User: The target is flavodoxin, with this sequence: MQVKIVYASMTGNDEDMAEILEEDLQDAGFDVDSSDVSFTDASDYLNCDLCVFVTYTYGEGKMTDEIADFYEQLKTLDLTGKKFFVMGSGDKTYKEHYCENVFDFEKAFLAVGAEETVKPLTVENAPDDDDVDRIDAVAEQLADILNG
The starting minibinder is: GPPPRLRAAIGIPVHVADPAQAEALKARLERVVARADASSKSVTLRFIKPTRVHVLVTVEGVTRDEGLDLAERVVAVAREVDPDAEPMVDWSKR

A model of the two together, with the target as the first chain:
Amino acid sequence: MQVKIVYASMTGNDEDMAEILEEDLQDAGFDVDSSDVSFTDASDYLNCDLCVFVTYTYGEGKMTDEIADFYEQLKTLDLTGKKFFVMGSGDKTYKEHYCENVFDFEKAFLAVGAEETVKPLTVENAPDDDDVDRIDAVAEQLADILNG
Amino acid sequence: GPPPRLRAAIGIPVHVADPAQAEALKARLERVVARADASSKSVTLRFIKPTRVHVLVTVEGVTRDEGLDLAERVVAVAREVDPDAEPMVDWSKR
């Protein structure tokens, strides 16, 4: 089972979250490839069984250029038969915009035919110990879904 | 008690004319950051392409207010290069 993680990270927090998930899934026996959104074609998702995207949300939800480019590429794909999971970071002071890009990508994956596995995970700022536990729990759920 | 001391990571995506402009921006930001009352300070560039760079300013041992004040000063300098620049600030307990 092949997992492709693409992460968008400005400050390192989302890269850290991606690394935690990558390690957990590798420990569960999956073949995981993780790469930065700025240097990744969305068509890489065509070569995996589980598509993962990890993203920050910038301000009131406007996608930065790198995220927007990836988002537009993703919308051109057909991911029928693939599974997906999205998580990300945000700042709750933006209220209804909190982690908006996470949900933008959830909708994009659904629109291109991918099957949702676990509901999106949202993290405020840098992941704390409780957030790490939540990511670990998601990894266990993903492993169960992929093996089942 | 005293307000907690935090690590602030201030990320700014910037459009530049060329890599030399990005390096000049980094040098200016290093001077701004050098004046911050912080225990650790860095300014790094991550080039996406020759005309697009992510600036990361990291400081440790600051209060939240000090970190936000620094972010305002840092983004003001970045806006001299890219008027649309906006900061993203993340916090941790380090």

Expert: All the structures and binding outcomes that follow are computed by a prediction model rather than measured.

User: The first mutant combines L56S and E86I. The binder's Leu56, in strand 3, rests against the target's Thr11, and its loop residue Glu86 lies against the target's Tyr58. What happens?

Expert: Predicted affinity falls sharply, and the model cannot place the binder with confidence. Serine may be too small to cover Thr11 as leucine does, but either replacement could be responsible. The starting sequence remains the working design.

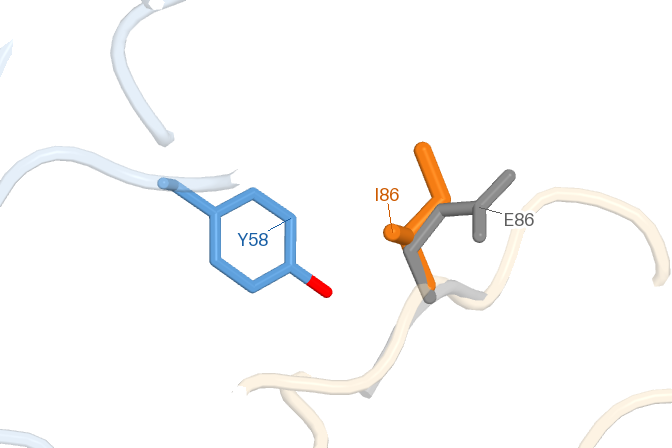
E86I beside the target's Tyr58, with the old side chain in gray, the new one in orange and target residues in blue. Throughout, dashed lines are the polar contacts of just the one model drawn; the text goes by what most predictions agree on, which may be fewer bonds.

User: What about I48D? Ile48, in the binder's strand 2, touches the target's Ser38 and Phe39.

Expert: This mutant is a poorer predicted binder and is set aside. Aspartate hydrogen-bonds to Ser38 but leaves Phe39 and brings a negative charge near the target's Glu66. The binder's His54 also loses contact with the target's Met10. Repulsion at this spot plausibly outweighs the new bond.

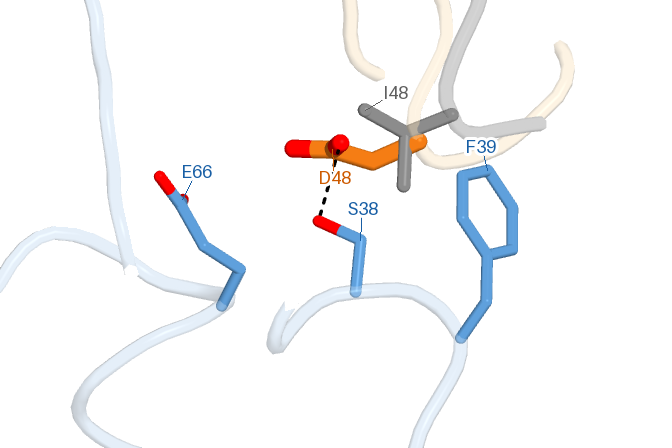
I48D with the target's Ser38, Phe39 and Glu66.

User: And I12V, in strand 1, where the binder's isoleucine only grazes the target's Met10?

Expert: Predicted affinity is essentially unchanged. Valine brushes Met10 just as lightly, so the extra carbon of isoleucine seems to add little. The working design keeps Ile12.

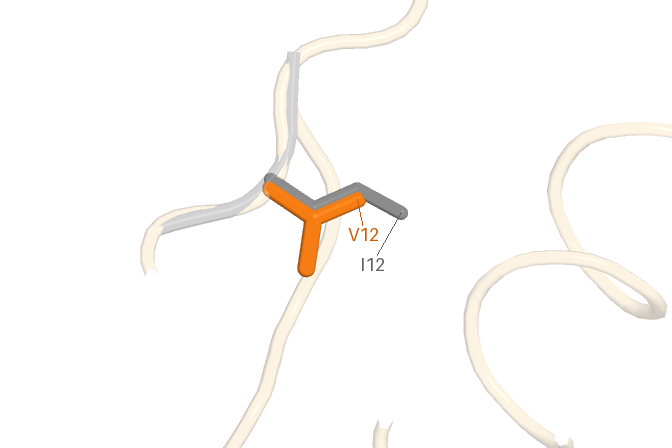
I12V, with no target residue near enough to be drawn.

User: Arg46, in the binder's strand 2, forms a salt bridge with the target's Asp36. What does R46Q do?

Expert: It makes little difference to predicted affinity and is not adopted. Glutamine gives up the bridge and only skims the target's Asp36 and Phe39. The ion pair may be worth little, as is common when water competes for both charges.

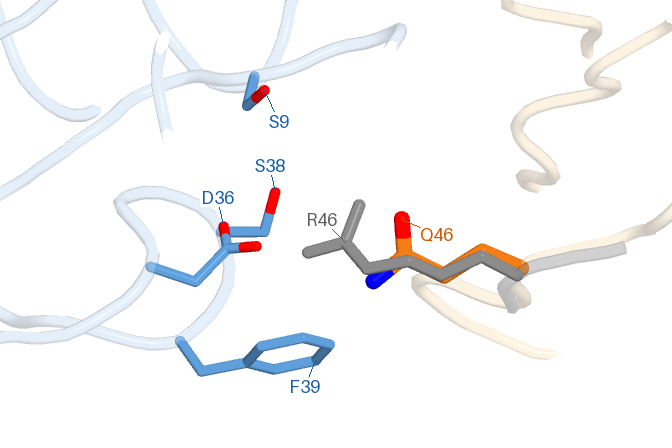
R46Q with the target's Ser9, Asp36, Ser38 and Phe39.

User: R52E reverses a charge in strand 3. The binder's Arg52 lies against the target's Asp65 and forms salt bridges with both it and Glu66.

Expert: Predicted affinity holds about level, and Arg52 stays for now. Glutamate still touches Asp65, with its negative charge close to both acids. The contacts do not explain this tolerance, but the result suggests that the arginine brings little net benefit.

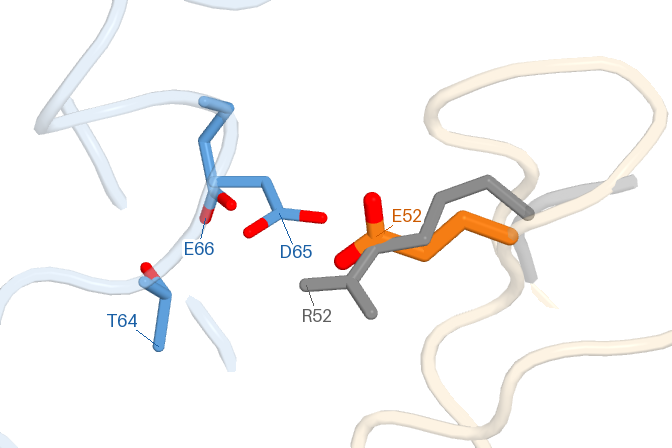
R52E with the target's Thr64, Asp65 and Glu66.

User: How does G11K fare? The binder's Gly11, in strand 1, makes faint contact with the target's Met10 and Thr11.

Expert: It is expected to reduce affinity greatly, so it is dropped. No reliable bound arrangement emerges. Glycine has no side chain and probably lets this strand lie close to the target's loop, where lysine would not fit.

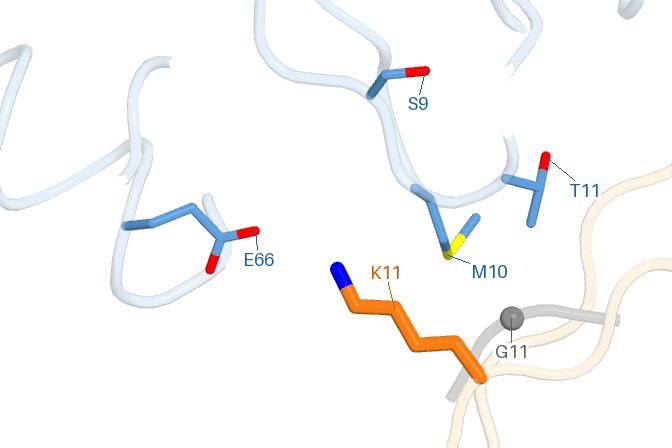
G11K with the target's Ser9, Met10, Thr11 and Glu66.

User: Suppose that same glycine takes G11Q, together with H54Q. His54, in the binder's strand 3, sits against the target's Met10 and hydrogen-bonds to its Glu66.

Expert: Predicted affinity decreases steeply, again with no trustworthy placement, and the working design stands. The result fits a lack of room at binder position 11, even for an uncharged side chain. Losing the histidine may also matter, but its share cannot be separated.

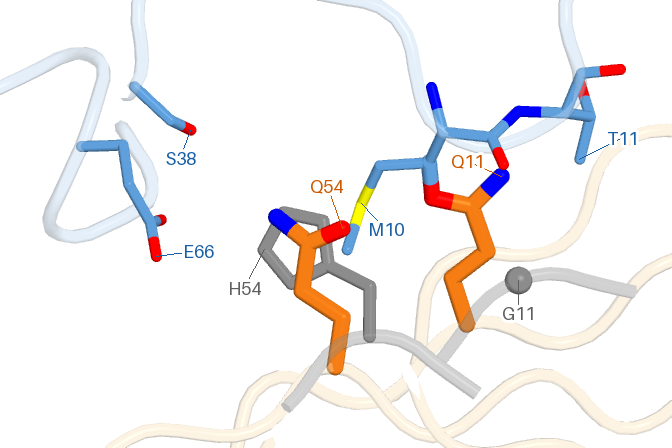
H54Q and G11Q with the target's Met10, Thr11, Ser38 and Glu66.

User: Next come A9K and R52S together. The binder's Ala9, in strand 1, touches the target's Thr11, while Arg52 pairs with the target's Asp65 and Glu66.

Expert: Predicted affinity rises substantially, and this mutant becomes the working design. Lys9 lies along Thr11 and hydrogen-bonds to its backbone, while Ser52 hydrogen-bonds to Asp65.

Other contacts shift too. The binder's Pro13 reaches the target's Thr64, its His15 meets the target's Asp65, and its Lys49 forms a salt bridge with the target's Asp69, while its Ile48 leaves the target's Ser38. Lysine may supply an anchor, and the small serine may let the binder settle closer, but neither can be credited alone.

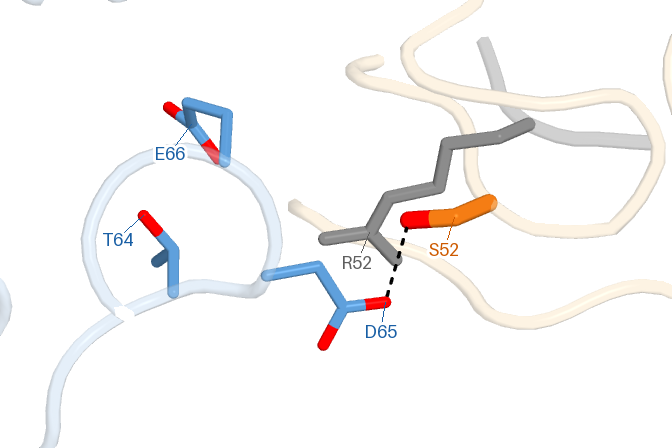
R52S with the target's Thr64, Asp65 and Glu66.

User: In this working design, the binder's Glu86 makes a backbone hydrogen bond to the target's Tyr58. What comes of E86Y?

Expert: There is no appreciable change in predicted affinity, so Glu86 is retained. Tyrosine preserves the bond and also leans against Tyr58. The main chain, which both residues share, probably supplies the useful interaction here.

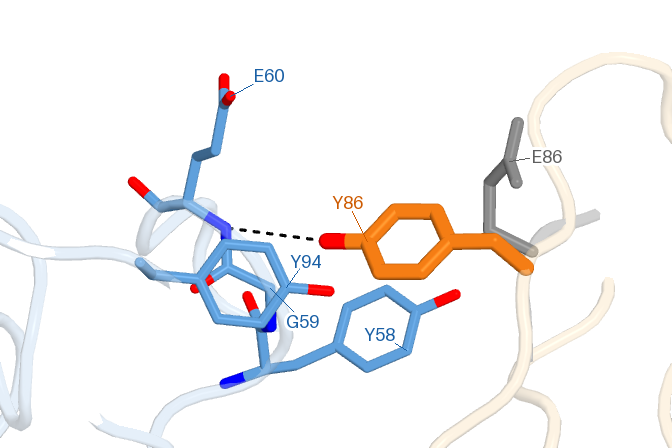
E86Y with the target's Tyr58, Gly59, Glu60 and Tyr94.

User: What about R46E with K49R, both in strand 2? The binder's Arg46 now bridges to the target's Asp36 and hydrogen-bonds to its Ser38 and the backbone of its Ser9. The binder's Lys49 pairs with the target's Asp69.

Expert: The mutant is about as good a predicted binder as the working design and is not carried forward. Glu46 loses the arginine's bonds and puts a like charge near Asp36. Arg49 bridges to the target's Asp65 as well as Asp69, and the binder's Ile48 gains contact with Asp65. A loss and a gain could be cancelling, or both positions may matter little, as R46Q suggests for one of them.

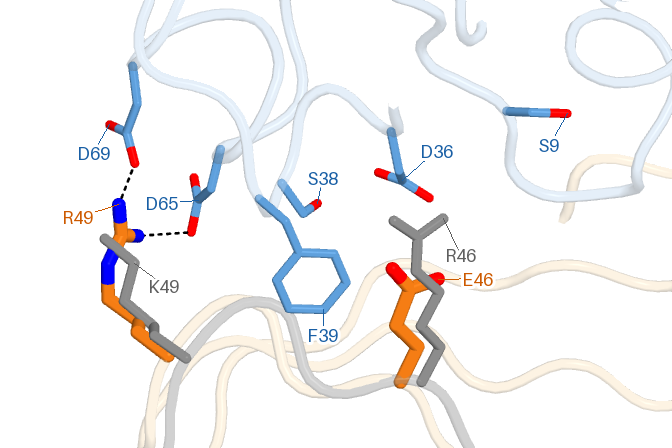
R46E and K49R with the target's Ser9, Asp36, Ser38, Phe39, Asp65 and Asp69.

User: His15, in the binder's strand 1, rests against the target's Asp65 and hydrogen-bonds to it. What is the effect of H15F?

Expert: Predicted affinity decreases, so the histidine stays. Phenylalanine keeps the contact but cannot make the hydrogen bond. A nonpolar ring probably shields the carboxylate from water without offering a partner in return.

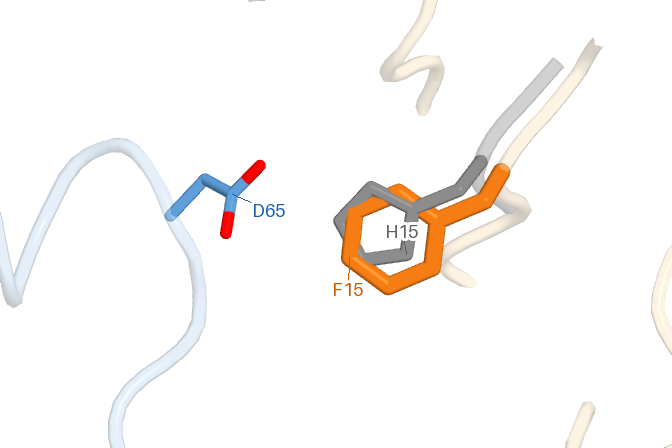
H15F beside the target's Asp65.

User: And K49N, at the binder lysine that forms a salt bridge with the target's Asp69?

Expert: Predicted affinity hardly moves, and the working design is unaltered. Asparagine makes no lasting contact with the target, so the bridge appears dispensable. That also weakens the idea that this bridge drives the gain seen with A9K and R52S.

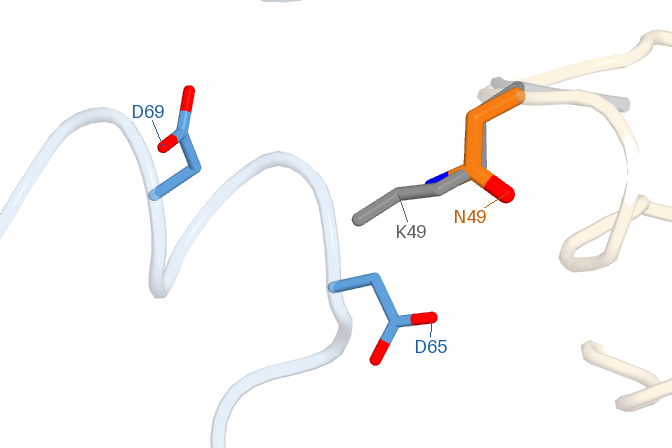
K49N with the target's Asp65 and Asp69.

User: Ala85 sits in a binder loop and has no consistent contact with the target. What does A85V do?

Expert: This replacement is expected to enhance affinity, and it joins the working design. Valine just reaches the target's Tyr58, too light a touch to explain much. Its branched side chain might steady the loop that carries the binder's Glu86, though that is speculation.

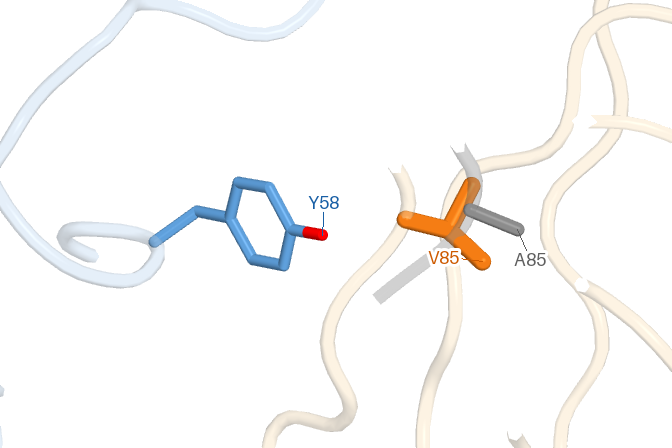
A85V beside the target's Tyr58.

User: Now consider P13V with L56Q. The binder's Pro13, in strand 1, nestles against the target's Met10, Tyr58 and Thr64, and its Leu56 covers the target's Thr11.

Expert: The result is a much poorer predicted binder, which is discarded. Val13 keeps proline's partners and adds a backbone hydrogen bond to Tyr58, but Gln56 only brushes Met10 and Thr11. The binder's Met88 loses contact with Thr11, while its Arg46 gains a salt bridge to the target's Glu66.

Looser nonpolar packing around Thr11 is a plausible cause and would also fit the mutant containing L56S. Neither mutant isolates Leu56, however, and proline's rigidity could matter too.

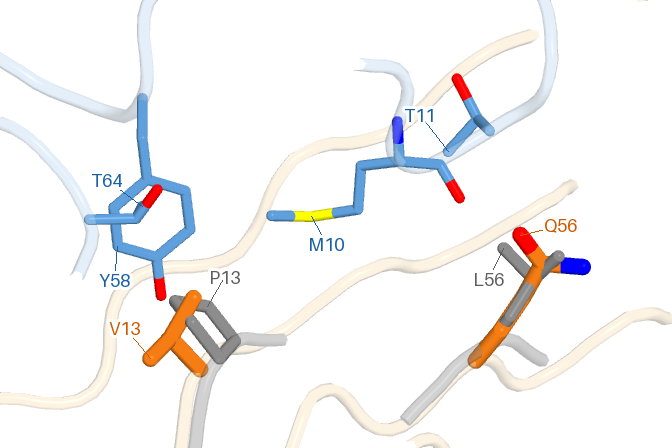
P13V and L56Q with the target's Met10, Thr11, Tyr58 and Thr64.

User: In strand 4, the binder's Asp90 touches the target's Thr11 and hydrogen-bonds to both it and Asn13. How does D90T turn out?

Expert: Predicted affinity increases, and the working design takes on Thr90. Threonine gives up Asn13 but keeps the contact and hydrogen bond with Thr11. Next door, the binder's Trp91 gains a backbone hydrogen bond to the target's Asn125. Threonine favors strands and can hydrogen-bond without bringing a charge to this acidic target, either of which may help.

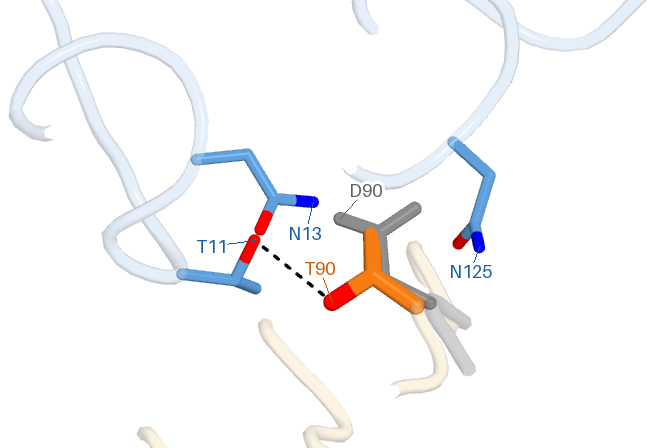
D90T with the target's Thr11, Asn13 and Asn125.

User: The binder's Ile48 now lies against the target's Glu66. What happens with I48T?

Expert: Predicted affinity stays much the same, so Ile48 remains. Threonine touches both Glu66 and the target's Ser38, while the binder's Arg46 loses its bond to the backbone of the target's Ser9. Tolerance of a neutral polar residue suggests that charge is the trouble with I48D, although that mutant has a different background.

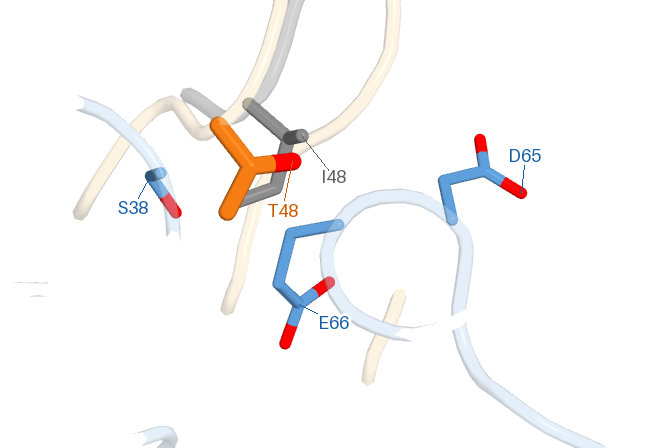
I48T with the target's Ser38, Asp65 and Glu66.

User: What about P13F with T90L? The binder's Pro13 contacts the target's Met10, Tyr58 and Thr64, and its Thr90 touches and hydrogen-bonds to the target's Thr11.

Expert: Predicted affinity falls a long way, and neither replacement is kept. Phe13 retains Tyr58 and Thr64 and makes a backbone hydrogen bond to Tyr58, but trades Met10 for the target's Asp65. Leu90 touches the target's Thr11, Asn13 and Ala126 without hydrogen-bonding. The binder's His15 no longer rests against Asp65, and its Trp91 loses the bond to the target's Asn125. Added bulk may disturb the fit at either position, so the blame cannot be assigned.

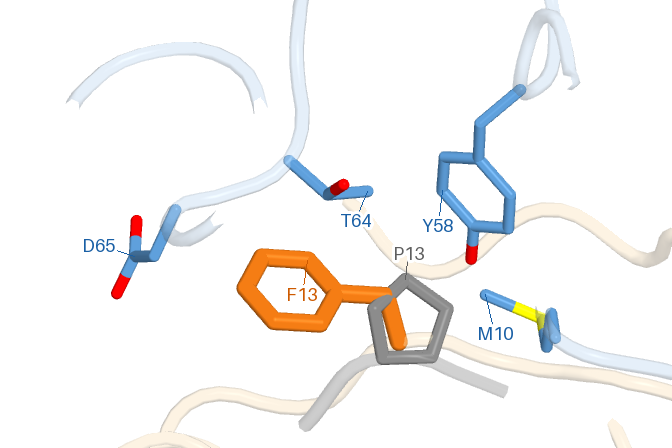
P13F with the target's Met10, Tyr58, Thr64 and Asp65.

User: Which design comes out best overall?

Expert: The one carrying A9K, R52S, A85V and D90T. It is a far better predicted binder than the starting design, and its interface is modelled with confidence. Its sequence is: GPPPRLRAKIGIPVHVADPAQAEALKARLERVVARADASSKSVTLRFIKPTSVHVLVTVEGVTRDEGLDLAERVVAVAREVDPDVEPMVTWSKR

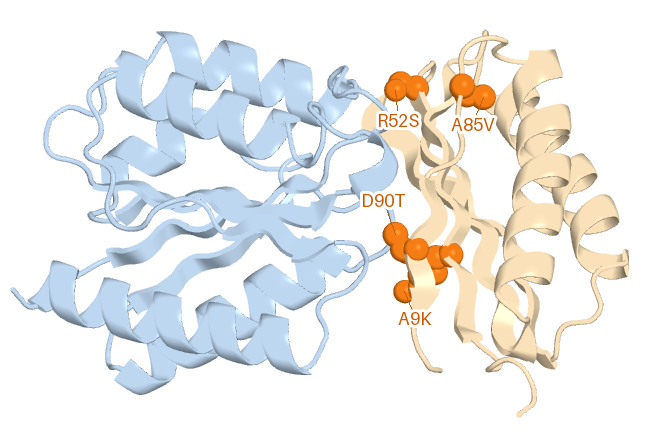
The whole final complex, with the target in pale blue, the binder in pale orange and the side chains that differ from the start as orange spheres.

User: So what does this target want from a binder?

Expert: The predictions favor a close fit around the target's Met10 and Thr11. The binder's Gly11 appears to leave the necessary room, while its Pro13, His54, Leu56 and Met88 surround that loop. These four are sensible to keep, although none is tested alone. At the target's Thr11, the favored design adds Lys9, which reaches the backbone, and a small, neutral hydrogen-bonding residue, Thr90.

At the target's Asp65, the predictions favor polar partners: the binder's His15 and Ser52, the latter supported only in combination with Lys9. Near the target's Tyr58, they favor valine over alanine at binder position 85, while position 86 seems to work through its backbone. Salt bridges from binder positions 46, 49 and 52 look optional, despite the target's many acids.

The things to avoid are a long side chain at binder position 11, a negative charge at 48 and a nonpolar ring at 15. Polar replacements at 56 and bulky ones at 13 and 90 also warrant caution, though that evidence comes only from double mutants.